A largely hydrophobic protein surface with charged residues among its nonpolar ones asks a binder to bury greasy side chains while accommodating the nearby charges. Such a site, built from helices, strands and loops, is presented by the target here, an AraC-binding-like domain-containing protein from Methylobacteriaceae.

Target sequence: MKTVFSTEHIHPRERFAFWHDVARKDVVDHESTPVCRNTFHAELRAGSVGDIGLVSFQNSDMAVSHTRRHIAHANIDELFICRQSGGQIALEQDGRNVVLEAGDITLNDPALPYGARFSKGSEVLMLKIPRQLLKARLGKAREMTARAIKPGTTETGLLSATLAMLPQHTDD

Starting minibinder, 75 residues: SKKKFKKFLKFYMELSNGDPFDKDDLKEAIEAVIDQFAKYMKGADKNKDDDDDDDDDEDEDDLDEIKKIAEKLFR

Backbone model:
Amino acid sequence: MKTVFSTEHIHPRERFAFWHDVARKDVVDHESTPVCRNTFHAELRAGSVGDIGLVSFQNSDMAVSHTRRHIAHANIDELFICRQSGGQIALEQDGRNVVLEAGDITLNDPALPYGARFSKGSEVLMLKIPRQLLKARLGKAREMTARAIKPGTTETGLLSATLAMLPQHTDD
Amino acid sequence: SKKKFKKFLKFYMELSNGDPFDKDDLKEAIEAVIDQFAKYMKGADKNKDDDDDDDDDEDEDDLDEIKKIAEKLFR
Repeated sequence: MKTVFSTEHIHPRERFAFWHDVARKDVVDHESTPVCRNTFHAELRAGSVGDIGLVSFQNSDMAVSHTRRHIAHANIDELFICRQSGGQIALEQDGRNVVLEAGDITLNDPALPYGARFSKGSEVLMLKIPRQLLKARLGKAREMTARAIKPGTTETGLLSATLAMLPQHTDD
Repeated sequence: SKKKFKKFLKFYMELSNGDPFDKDDLKEAIEAVIDQFAKYMKGADKNKDDDDDDDDDEDEDDLDEIKKIAEKLFR
């Protein structure tokens, strides 16, 4: 995967605003509020394999909301499979609340409103999968969003670890 | 099920070796990830379908060895 954006060489006072503009475009449209603007940092890496997009981002703690206004402005034909690689996210979507810890996997539907709170040191891998491709395998997506797959068994641990290795093998 | 898991573990081991992965192999690995994700989510949602008992007898020893390797890697 290739680094698309980093706050490393941006003045601290401008880091969040630049990140927000990039994240709205390259991750998902949203509103967000950092816990502390002066210490905010973030990095975004991206790649793809066929029709599947991969996005990896790390960021300082912040709150995010994805509202009906954001949905109306976007062509959202994808579902997100997300793996928490570091830190935590508290995610709410469709009336479900989940706290994702390192290694946890969830389904996120950007065609529905959601809120998220990222902890300090959060790192997420997101697979952007064409909606019909995932629905053909999954059937029902709506009721499955914001539920955690914990890497507590051999099968789920392997799934989580395999997801974690995909970025190393996408376009450099 | 068990055949899909064995294929999935094979992709994990090839990825972890750090060898170059051509785009076709990587596409297959991602499709295997999606299939395993969907299988788990469907099992969690319905949880009434039978466990997959269609073991190939020739794969049973291989599956045990693969499970041991995976358990050491993931606990």

The binder meets the site mainly through helices 1 and 2. Every structure and outcome below reflects how a prediction model sees the interface, and none comes from an experiment. Each step makes one binder mutation in the incumbent, the best design so far, and is judged against it.

## Step 1: Asp45Glu

Asp45, in binder helix 2, sits close to the like-charged Glu143 of the target. Lengthening it to glutamate is predicted to be neutral, and the starting design stays. Glu45 trades that proximity for packing and a salt bridge with target Arg147, while binder Leu15 loses a backbone hydrogen bond to target His169. These changes may offset one another.

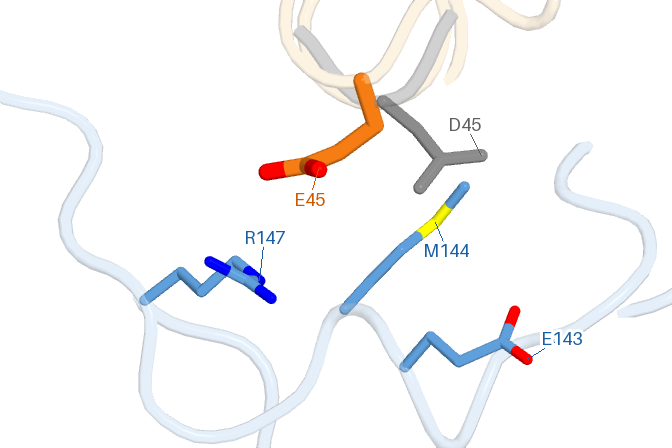
Asp45Glu, with the old side chain in gray, the new one in orange, and target Glu143, Met144 and Arg147 in blue. The close-ups each come from a single predicted structure, whose polar contacts are dashed; the text counts only contacts that most of the models share.

## Step 2: Phe5Leu

In helix 1, Phe5 rests against target Glu155 and Leu158. With leucine in its place, computed binding holds level, and the mutation is not kept. Leu5 reaches only Glu155, which suggests that the ring's contact with Leu158 is dispensable.

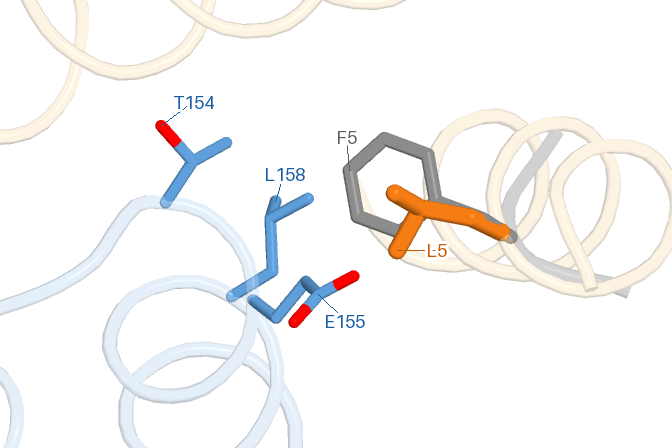
Phe5Leu beside target Thr154, Glu155 and Leu158.

## Step 3: Ile30Val

Ile30 of helix 2 nestles among target Val49, Ile52 and Leu166. Trimming it to valine is predicted to be neutral, so isoleucine remains. Valine keeps the same partners and binder Ile34 picks up target Ile52, so the missing carbon apparently matters little.

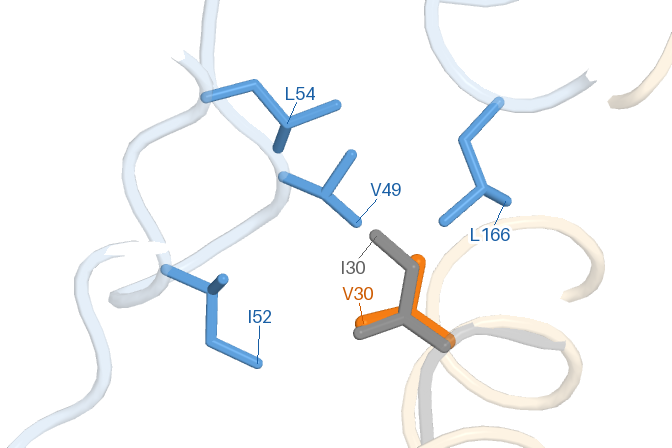
Ile30Val with target Val49, Ile52, Leu54 and Leu166.

## Step 4: Glu31Asp

Glu31, also in helix 2, has no persistent contact with the target. Shortening it to aspartate leaves computed binding about the same, and the incumbent stands. Asp31 forms a salt bridge with target Arg137, which may add little because binder Asp35 already pairs with that arginine.

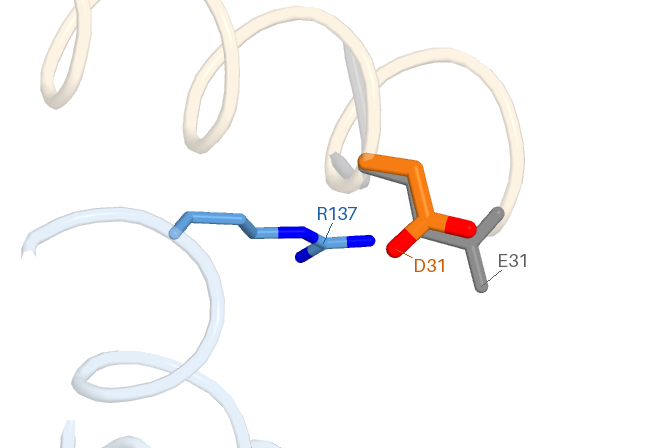
Glu31Asp and target Arg137.

## Step 5: Gly18Gln

Glutamine replaces Gly18, a binder loop residue with no regular partner on the target. The predicted effect is neutral, and glycine is retained. The new side chain only grazes target His169, probably burying too little surface to matter.

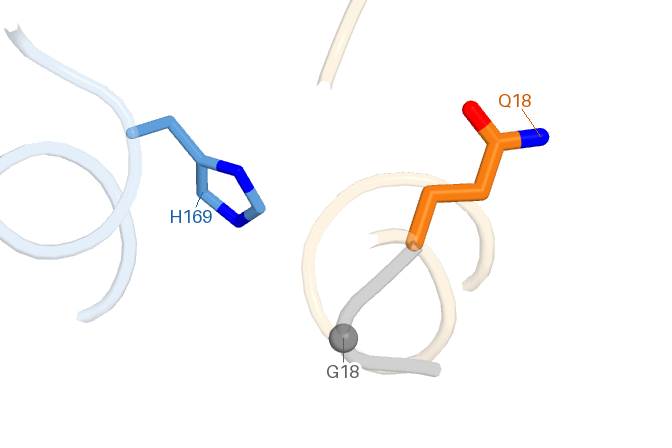
Gly18Gln near target His169.

## Step 6: Tyr40Leu

Tyr40 in helix 2 lies against target Ile149 and Thr156. When it becomes leucine, computed binding goes up, and this design becomes the incumbent.

Leu40 gives up Ile149, keeps Thr156 and adds target Glu155 and Leu159. Binder Phe37 also gains Leu159, while binder Tyr12 loses target Ala161 and binder Asp45 is no longer close to target Glu143. A compact aliphatic side chain plausibly fits this target helix better than a bulky phenol, allowing closer hydrophobic packing around Leu159.

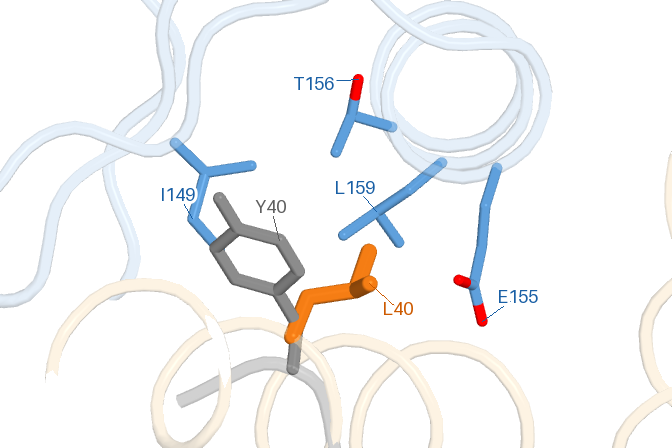
Tyr40Leu among target Ile149, Glu155, Thr156 and Leu159.

## Step 7: Asp19Tyr

Asp19, in the loop after helix 1, just brushes target His169. Tyrosine here is predicted to be neutral relative to the Leu40 incumbent and is not adopted. The ring makes the same marginal contact, so its extra surface seems to go unused.

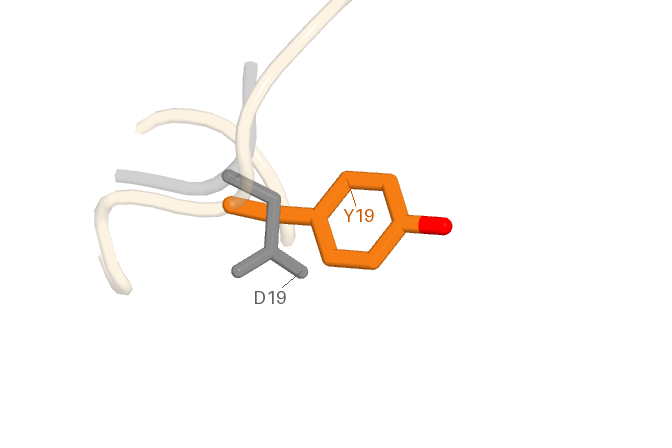
Asp19Tyr, with no target residue near enough to draw.

## Step 8: Leu15Arg

Leu15 of helix 1 packs against target Met165 and His169. On substitution with arginine, computed binding goes down sharply, and the mutation is discarded.

Arg15 finds no lasting contact, and the losses spread along the helix. Binder Phe8 parts from target Leu158 and Leu159, and binder Tyr12 from Leu158, although binder Val33 gains Leu159. The likely cause is that a long, charged side chain cannot take over leucine's nonpolar packing, which unsettles helix 1 on the target.

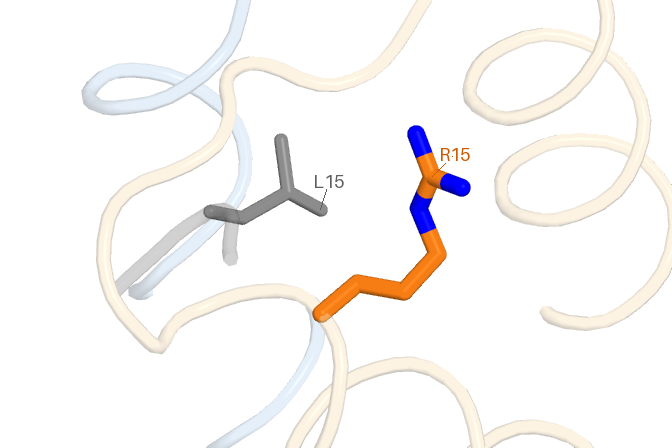
Leu15Arg, with the old binder overlaid on the new pose and no target residue close enough to show.

## Step 9: Gln36Glu

Gln36, in helix 2, leans on target Leu159. Glutamate, similar in shape but negatively charged, is predicted to be deleterious, so glutamine stays. Glu36 still touches Leu159 but lies close to target Glu155, and binder Asp45 again approaches target Glu143. With the packing preserved, charge repulsion is the most plausible explanation.

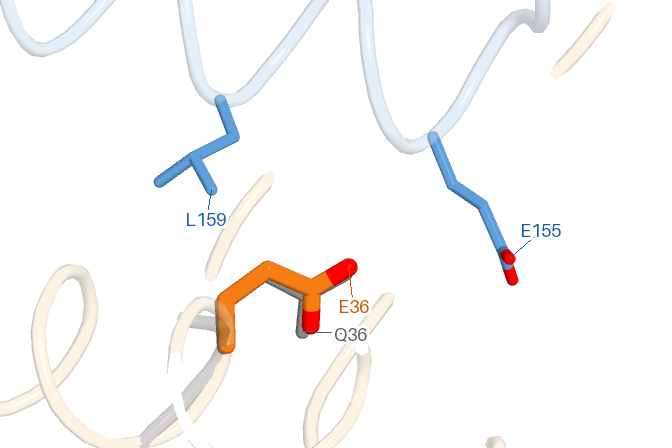
Gln36Glu with target Glu155 and Leu159.

## Step 10: Lys42Tyr

Lys42 in helix 2 hydrogen-bonds to the backbone of target Arg137 and contacts target Leu138. Computed binding is essentially unchanged with tyrosine, and the incumbent holds. Tyr42 settles on target Met144 instead. Binder Ile34 and Asp35 gain packing on Arg137 while binder Met41 loses Leu138, in what looks like an even exchange.

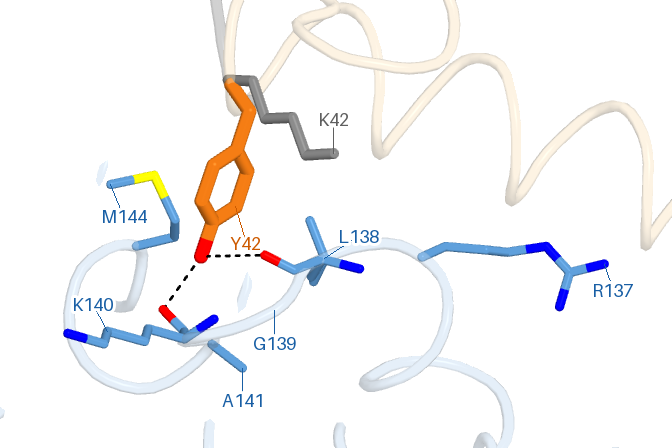
Lys42Tyr alongside target Arg137 through Ala141 and Met144.

## Step 11: Asp19Glu

Loop residue Asp19, at the fringe of target His169, is lengthened to glutamate. This mutation is predicted to be neutral and is set aside. Glu19 also scarcely reaches the histidine. Taken with the tyrosine result, this suggests that the position contributes little to the interface.

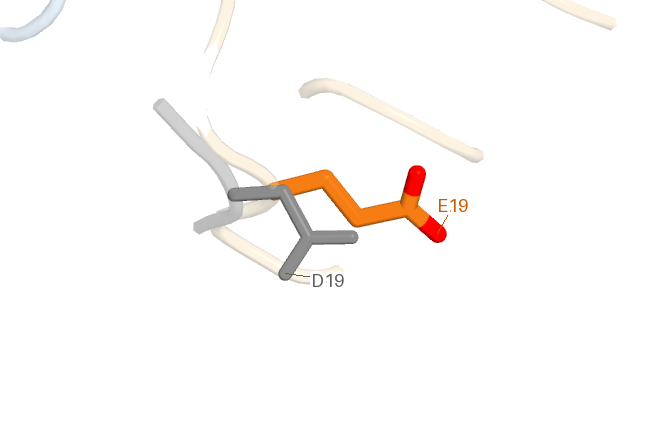
Asp19Glu, with no target residue within drawing range.

## Step 12: Gly18Ser

Gly18, which lacks a steady target contact, now becomes serine. Computed binding goes down, and glycine is kept. Ser18 does not engage the target either, and the only new contact is between binder Tyr12 and target Ala161. The contacts do not explain the drop, and the tolerance of glutamine in step 5 argues against a strict need for glycine.

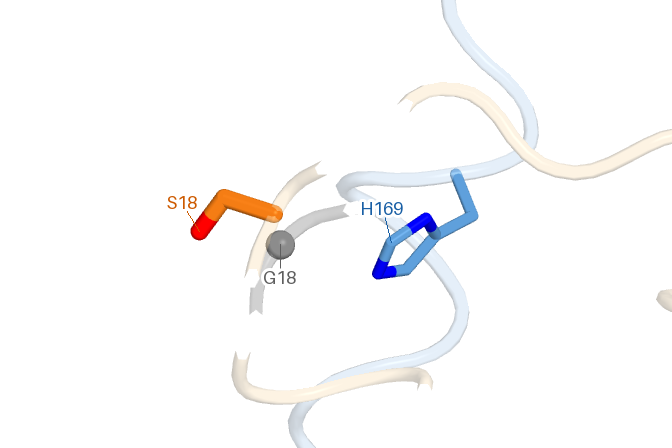
Gly18Ser and target His169.

## Step 13: Gln36Asp

Aspartate replaces Gln36, the helix 2 residue resting on target Leu159. The change is predicted to be deleterious and is not carried forward. Asp36 loses Leu159, which binder Val33 picks up, and sits near target Glu155. Both acidic replacements fare worse whether or not they touch Leu159, which points to their shared negative charge.

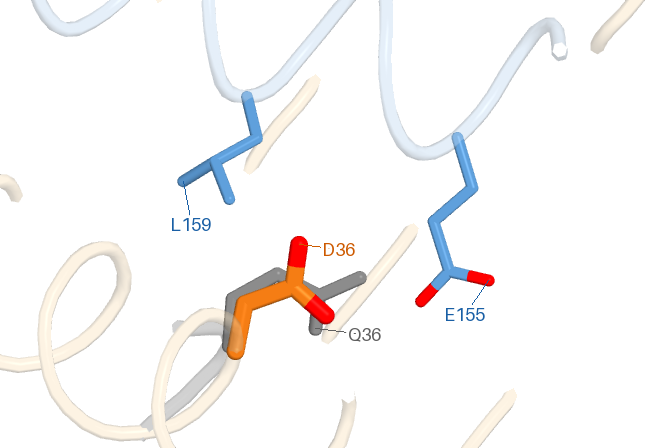
Gln36Asp beside target Glu155 and Leu159.

## Step 14: Lys48Arg

Lys48 lies in a binder loop and has no sustained contact with the target. Arginine makes no appreciable difference to computed binding, so lysine remains. Arg48 keeps the charge and likewise finds no partner, which probably accounts for the flat result.

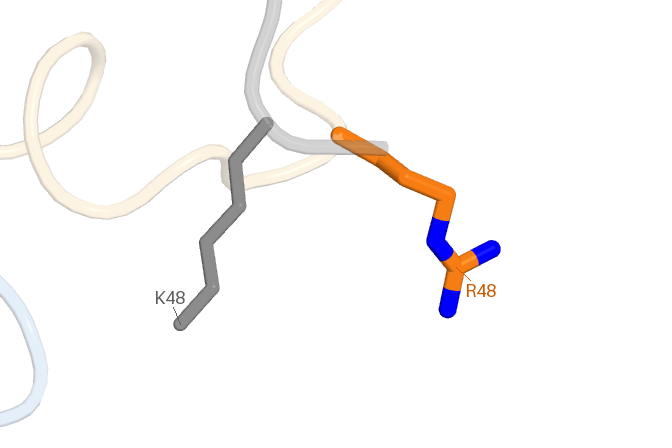
Lys48Arg, with the old binder superimposed on the new pose and no target residue near enough to draw.

## Step 15: Phe37Tyr

Phe37 of helix 2 is surrounded by target Ile81, Ile105, Thr106, Leu107, Ile149 and Leu159. Adding a hydroxyl to make tyrosine sends computed binding down, and phenylalanine is retained. Tyr37 loses Thr106 and Leu107 and gains target Leu138. This mostly nonpolar pocket probably offers the hydroxyl little in return for shedding water, so the ring shifts.

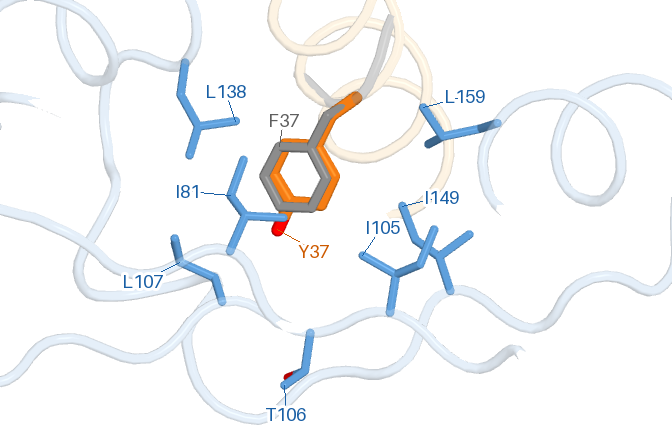
Phe37Tyr amid target Ile81, Ile105, Thr106, Leu107, Leu138, Ile149 and Leu159.

## Step 16: Tyr12Phe

Tyr12 in helix 1 lies across target Leu158, Thr162 and Met165. Removing its hydroxyl to give phenylalanine is predicted to be beneficial, and the mutation joins Leu40 in a new incumbent. Phe12 has the same partners, so the contacts alone do not explain the gain. One reasonable inference is that a plain aromatic ring costs less to bury on this largely hydrophobic helix face.

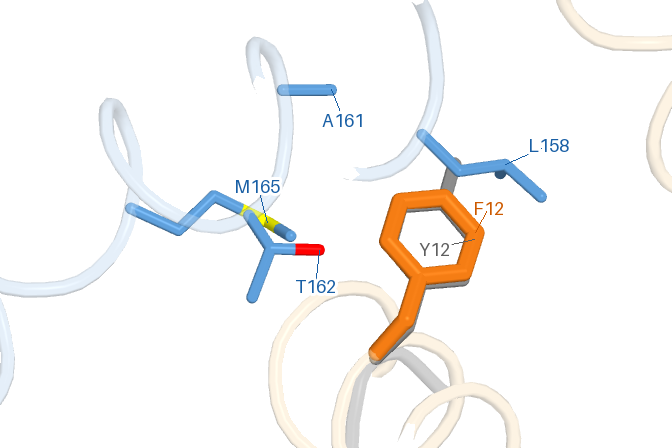
Tyr12Phe with target Leu158, Ala161, Thr162 and Met165.

## Step 17: Lys23Arg

Lys23, early in helix 2, makes glancing contact with target Val49 and Asp171. With arginine, computed binding stays level, and the incumbent is unchanged. Arg23 skims only Val49, which binder Lys27 now packs against as well. These contacts appear too peripheral to matter.

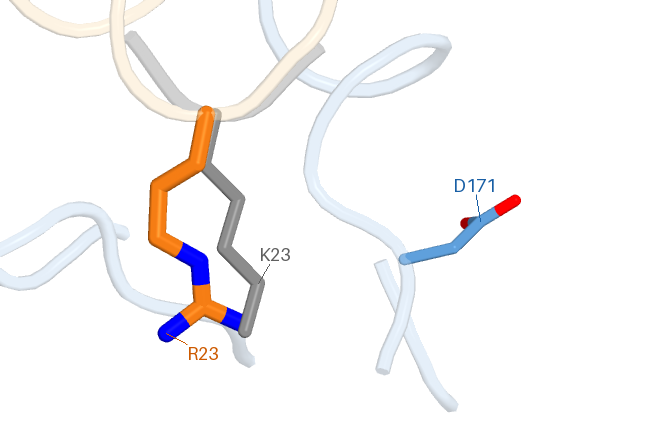
Lys23Arg near target Asp171.

## The final design and what the target favors

The best design carries Tyr40Leu and Tyr12Phe, and its computed binding is far above that of the start.

Final sequence: SKKKFKKFLKFFMELSNGDPFDKDDLKEAIEAVIDQFAKLMKGADKNKDDDDDDDDDEDEDDLDEIKKIAEKLFR

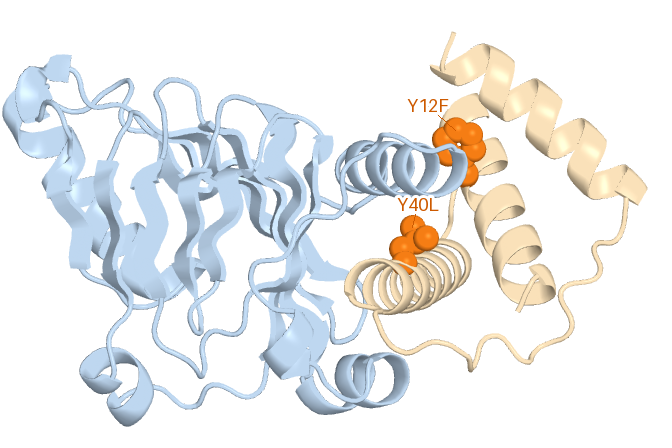
The final complex, with the target in pale blue, the binder in pale orange, and the Tyr12Phe and Tyr40Leu side chains as orange spheres.

The predictions favor a hydrophobic face shared between two binder helices. On helix 1, Phe8, Phe12 and Leu15 cover the target helix from Leu158 to His169, with phenylalanine preferred to tyrosine at position 12 and leucine strongly preferred to arginine at 15. On helix 2, they favor phenylalanine at 37, in the pocket lined by target Ile81, Ile105 and Leu107, along with leucine at 40 and uncharged glutamine at 36, both against target Leu159. Binder Leu26, Ile30, Val33, Ile34 and Met41 extend the nonpolar face, although of these only position 30 is tested, and it accepts valine.

The changes to avoid, by these predictions, are a ring hydroxyl at binder position 12 or 37, arginine at 15, an acid at 36 beside target Glu155 and, for unclear reasons, serine at 18. New salt bridges and larger loop residues at the margins bring no computed gain, whereas the gains that do appear come from well-fitted nonpolar side chains.